# Shaping a minibinder against drebrin-like protein

We began with a 69-residue minibinder, two helices joined by a short loop, set against drebrin-like protein from ray-finned fish (Actinopteri). The target sequence may represent just one domain.

Target: MTAIDLDTYSLSLLTAKEDIQNPRSSTNWALFTYDGTSNKLKLSDSGAGGAAELAGKLHSSRPLYGFCRVEAPGSGQPRLVMIIWVGEGVEEPRRTVCAGHIPAIKNFFKEAHVFINAHSPAEVTVENINNIVSKIAPPADRLRRQARVADTKETVGTNYRKTNAAMEMRRVNRESFWARSEVRET

Starting design: SIRPGESEEEYRDRRVRNRFLRRLLRRLYRIRGGLKRELKSGNVDKEEVRESLRSAEKLIPKAYKEMPQ

Predicted starting complex, target first:
């Protein structure tokens, strides 16, 4: 089986992804790797030391995926960076198989503002990451529009209130891959 | 603690995954408790609450299954 498996360990993948997106969380990077020789992606490390700490975890002998929240100089919003690391020591056929997984990785981590393909430490220095991040346009007005859409839906046709627990469960479901696209209709 | 034959890297891997999964489990148990209370209150959309309760009850065993043994 050559397809990436994002399902076996999906809950830890999703929980780490959500945590890094949360600006209140001290966790600002996570590292994902394959489970042994399999194609199952798993969470392998995380921390609060930012891009510098993540970069120190990248090794030449294996494929790794790093997700990081980075403060952009002179902007108001942090940026989400995905580093797609295929170390120089990764041999065929594994290198080709992992390259085929990149579209699925990009889709699973579509919240990332930038994807960096890297093979050596020089490509993922803090300076290089910050330079790439500084060139990304701020996502103006997107949060305001999403919040406006969310505010308008829940008052029609009933004498009930949304419960805090049901709203929390919907958020958990939305953060997971089992939520359906129809939930996003306006 | 580190297990026999387990490297430091394997131990950290297991600890990190367990930390995130335990946090998710605490959140799911809290949500489940709230859903059960709201189902009894009588002033909620009971079908929405039941659907949410089914979702929480589905995720809890899946989280345990992901935890390293």

Every structure and outcome here was computed, with predicted interfaces deciding each comparison and no assay behind any of them.

The binder's first helix ran across a target strand at K42 to S46, over a target helix at S10 to D19, and on toward target M169. Its second helix came back alongside and ended near target T8 to S12. A script chose the binder mutations, and each variant was compared with the reference, the best design up to that point.

## The salt bridges and the end of the second helix

We met R12A and R27F first, and together they gave a large predicted loss. Binder R12 had formed a salt bridge with target D45, and binder R27 had paired with target E18 and E175. Neither replacement carried a charge, and the model could no longer place the binder reliably. The missing bridges were a plausible cause, though their shares could not be separated.

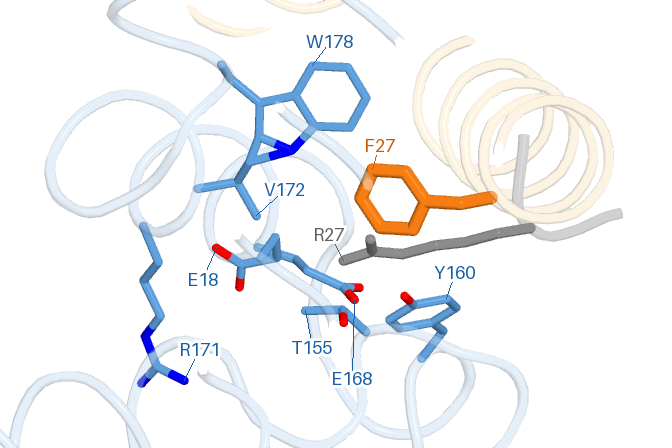
R27F near target E18, R171 and V172, with the old side chain in gray, the new one in orange and target residues in blue. Throughout, dashed lines are the polar contacts of just the one model drawn; the text follows the consensus of the predictions, so the two can differ.

The variant with S52V, K62E and E66R was expected to be a far weaker binder. Binder S52 had rested against target M169, and binder K62 had hydrogen-bonded to target S10. Binder E66 had bonded to the backbone of target S10, L11 and S12, at the start of a helix, where exposed amides welcome a carboxylate. Arginine would suit that spot poorly, but with no dependable placement this remained an inference.

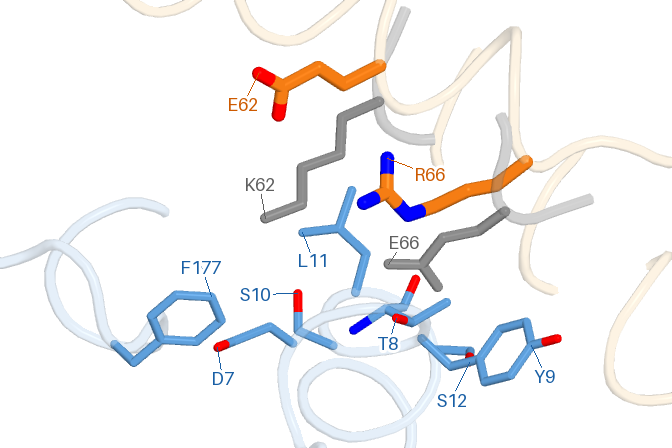
E66R and K62E, laid onto the reference pose, near target D7 to S12.

## The middle of the first helix

D13P, F20R and L59V made the design much less likely to bind, by the model, and left its position uncertain. Binder D13 had paired with target K42, binder F20 had nestled among target T15, A16, D19, L43 and S46, and binder L59 had touched target W178. A proline within a helix, a charge in a partly nonpolar pocket and a shorter side chain were all possible culprits.

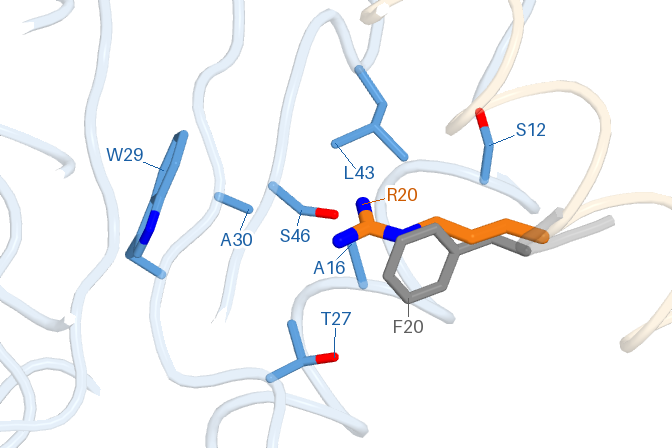
F20R, laid onto the reference pose, among target S12, A16, L43 and S46.

For R17V with L21Q, the predicted loss was large. Binder R17 had lain along target K42 and L43, despite sharing the lysine's charge, and binder L21 had covered target L11 and S12. No reliable arrangement emerged. Valine may have been too short to reach, or glutamine too polar for its neighbors.

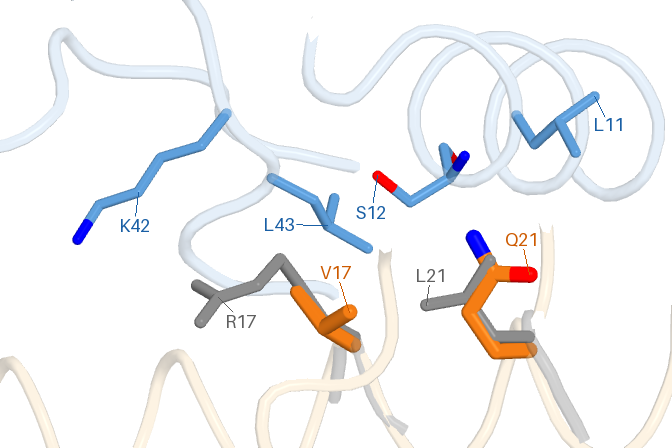
R17V and L21Q beside target L11, S12, K42 and L43.

Then came R23Q, I31M and L59E, which yielded a much weaker predicted binder. Binder R23 had bridged to target D19, and binder I31 had leaned on target E168 and M169. The variant gave up that positive charge and put an acid where binder L59 had met the target's tryptophan. Either might explain why the model failed to settle on a complex.

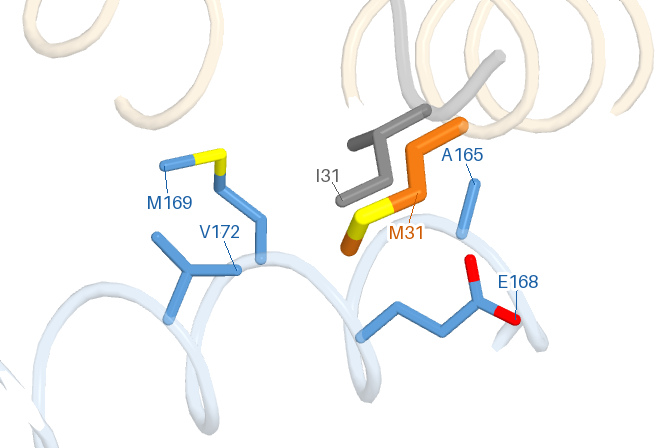
I31M, laid onto the reference pose, near target E168, M169 and V172.

## The turn between the helices and the contacts near target K42

With L28Q and E48L, binding became far less likely in the model. Binder L28 had made a nonpolar contact with target M169, and binder E48 a salt bridge with target R170. Each mutation discarded the chemistry that matched its partner, and the resulting placement was too uncertain to say which mattered.

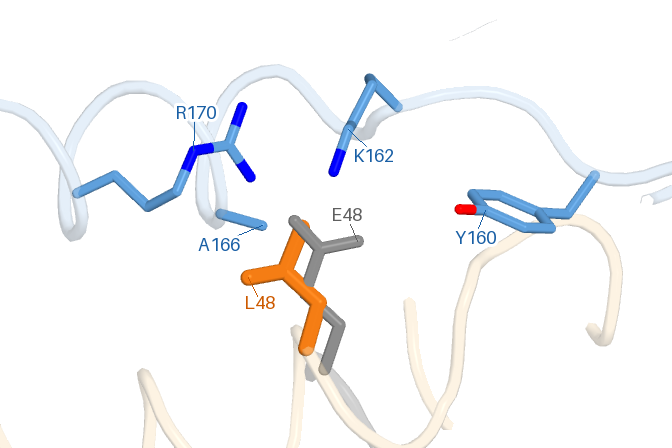
E48L, laid onto the reference pose, near target Y160, A166 and R170.

D45N and A63I brought a large predicted loss. Binder D45, in the loop, had sat against target Y160, while binder A63 had only grazed target L11. These modest contacts did not explain why the model lost its hold on the complex.

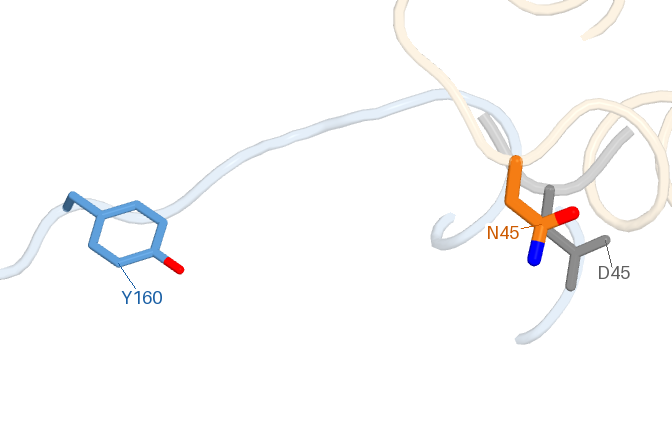
Binder mutation D45N beside target Y160.

The pair D13E and S52A was expected to be a stronger binder. Binder D13 had paired with target K42; the longer glutamate kept that bridge, added one to target R62 and hydrogen-bonded to target S44. Binder A52 still touched target M169, as serine had, while binder R17 drew back from target K42. The acid's extra reach was the likelier explanation, although it was not tested alone. Both mutations passed into the new reference.

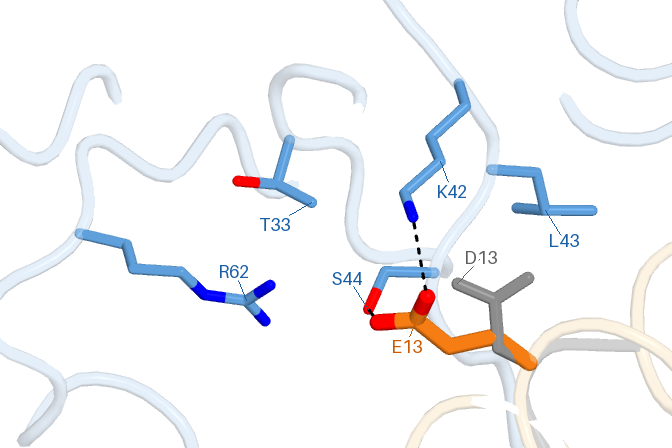
D13E among target K42, S44 and R62.

On that background, R23L, E38M and D45T produced a steep predicted loss, with no trustworthy position for the binder. Binder R23 could no longer bridge to target D19, and the binder acids that had touched target T163 and Y160 were gone too. Three charges had been removed at once, so none could be singled out.

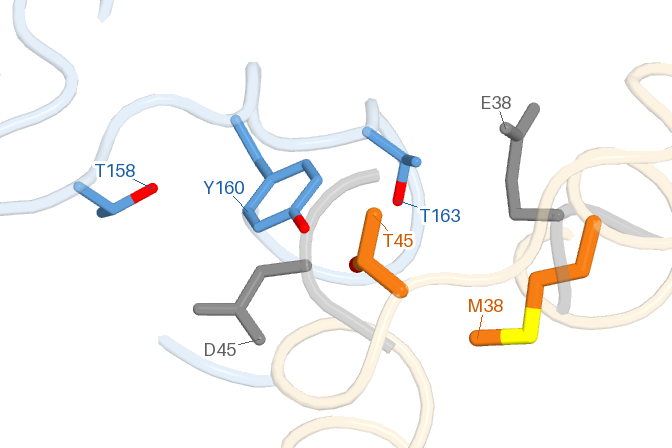
E38M and D45T, laid onto the reference pose, near target T158, Y160 and T163.

## The surface around target L11 and T15

F20H with E38D left predicted binding about level. Binder H20 kept phenylalanine's contacts with target A16 and L43, left target T15, and hydrogen-bonded to target D19 and S46. Binder D38 stayed by target T163, now with a hydrogen bond, and bridged to target R161. Elsewhere, binder L24 reached target T15, but binder R30 lost its bridge to target E168. These shifts may have offset one another, and neither mutation was kept.

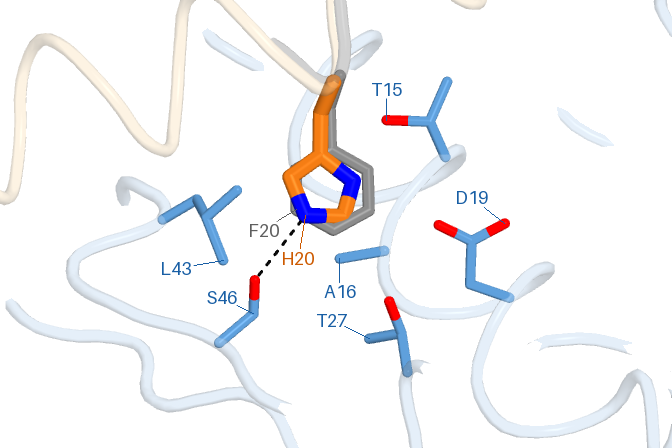
F20H among target T15, A16, D19, L43 and S46.

By the model, V44I with E66A was far less likely to bind. Binder V44 had touched target T163, whereas isoleucine found no steady partner. Alanine at binder position 66 lost the hydrogen bonds to the backbone of target S10 to S12 and only brushed target L11 and V183. Binder K62 also let go of target D7 and L11, though binder R23 gained a bond to target T27. Both variants lacking binder E66 had now fared badly, which suggested that it served as an anchor.

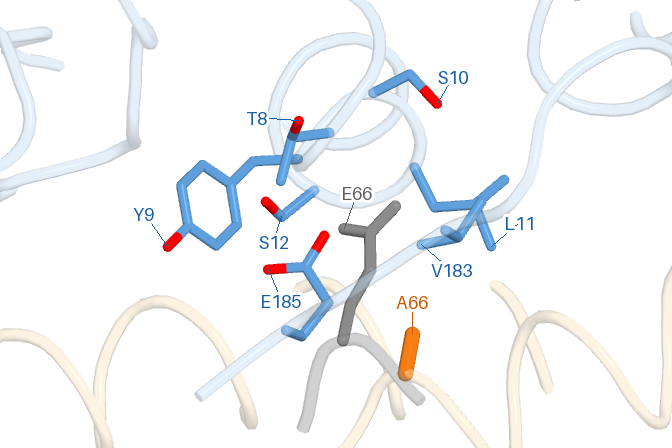
E66A beside target T8 to S12.

L24K, R30F and A52D were expected to make a weaker binder. Binder K24 still touched target L11 and added a bridge to target E18, and binder D52 stayed against target M169 while bridging to target R170. However, binder F30 lost arginine's bridge to target E168 and found nothing steady in its place. Binder L28 and A56 also left target M169, and binder L35 left target A165. The new salt bridges apparently did not repay those losses.

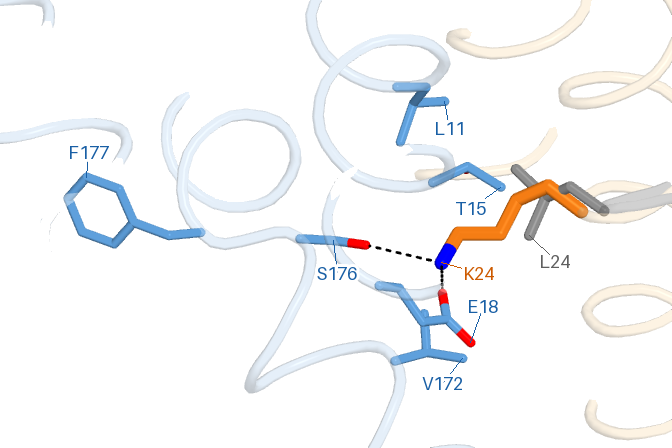
L24K near target L11, T15 and E18.

A large predicted loss followed E13T and V16N. Threonine had neither the charge nor the length with which binder E13 had engaged target K42 and R62. Asparagine put a polar group where binder V16 had rested on target L43 and D45. The model offered no firm placement, consistent with this strand being an important foothold.

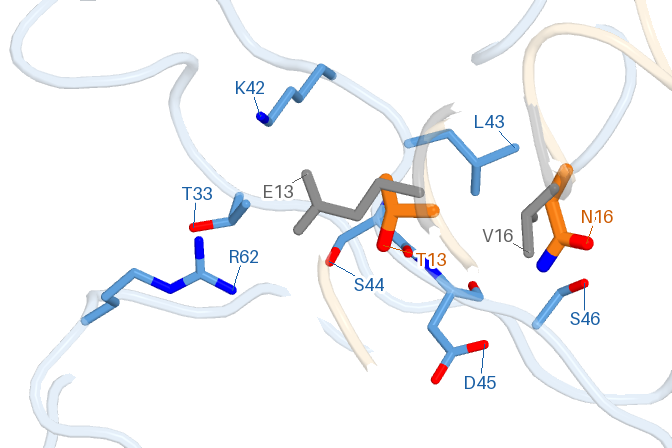
E13T and V16N, laid onto the reference pose, along target K42 to S46 and R62.

R17M combined with F20H gave a predicted gain. Binder R17 had been only skimming target S12, K42 and L43; methionine settled against target Y9, K42 and L43, with no positive charge to oppose the lysine. Binder H20 again touched target A16 and L43 and bonded to target S46. Binder L24 reached target T15, and binder K62 bonded to the backbone of target T8.

Since F20H had earlier been part of a neutral pair, methionine seemed the likelier contributor. Its length might also explain the contrast with the valine variant, though neither stood alone. The reference took on both mutations.

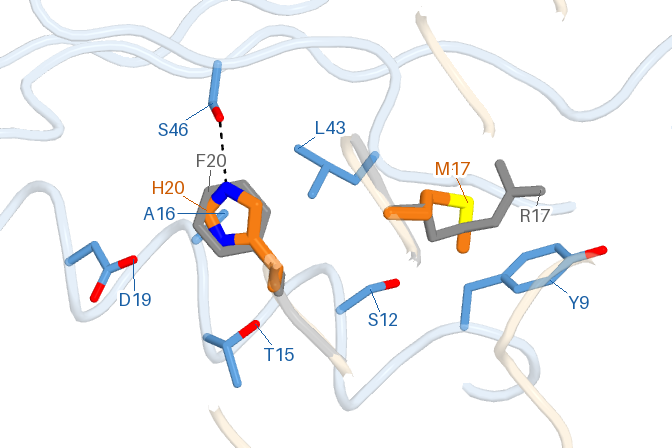
F20H and R17M among target Y9, S12, A16, L43 and S46.

L24I, A52S and P68A made the design more likely to bind, by the model. Binder I24 kept leucine's contact with target T15 but not with target L11. Binder position 52, serine again, gave up target A166 and M169, and binder position 68 had no steady contact before or after.

Meanwhile, binder H20 gained contacts with target S12 and T15, including a hydrogen bond to the threonine. Binder V16 and M17 left target L43, and binder R12 sat less closely on target D45. A small repositioning toward the target helix may have helped, but the contacts did not single out a cause. All three mutations were kept.

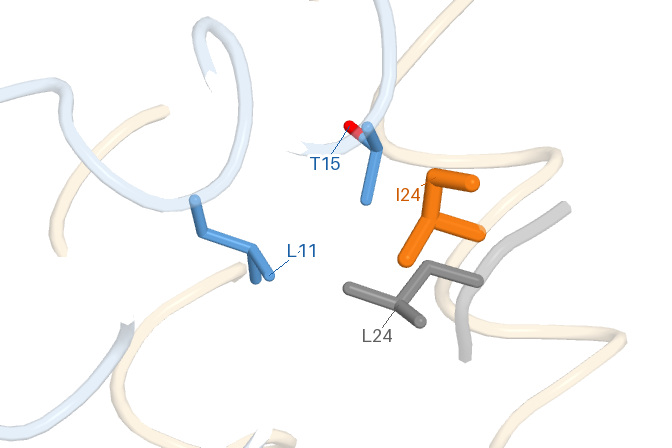
L24I beside target L11 and T15.

## The whole interface

That variant was the best overall, expected to be a far stronger binder than the start, with a confidently modelled interface. It carried D13E, R17M, F20H, L24I and P68A.

Final design: SIRPGESEEEYRERRVMNRHLRRILRRLYRIRGGLKRELKSGNVDKEEVRESLRSAEKLIPKAYKEMAQ

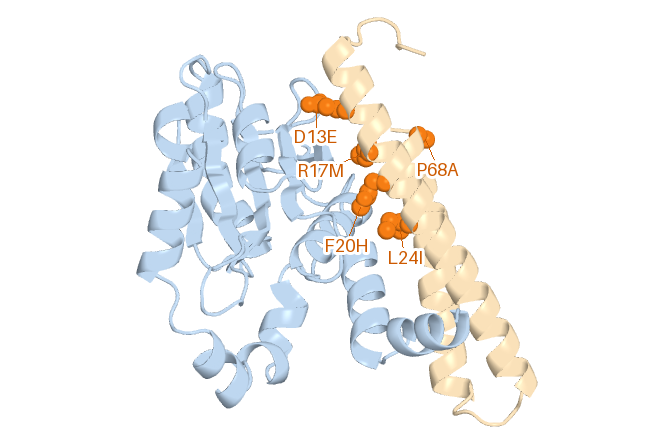
The final complex, with the target in pale blue, the binder in pale orange and side chains that differ from the start as orange spheres.

What, then, did the predictions favor? They favored a long acid at binder position 13, reaching target K42 and R62, and glutamate at binder position 66 against the backbone of target S10 to S12, with binder K62 nearby. Arginines at binder positions 12, 23 and 27 matched target D45, D19 and E18.

Between those polar contacts, they favored nonpolar side chains at binder positions 16, 17, 21 and 24, with methionine at 17 against target Y9. Binder position 20 accepted a ring, either phenylalanine or histidine, by target A16 and L43.

Contacts with the target's C-terminal region were less settled. Binder I31 ended against target F177 and S181, binder E38 by target R180 and R184, and binder L59 on target M169, all different partners from the start.

The predictions disfavored variants that removed the matched charges, put proline in the first helix, or traded nonpolar contacts for polar side chains, even when new salt bridges formed. Because mutations always came in groups, the lesson at any single position remained an inference.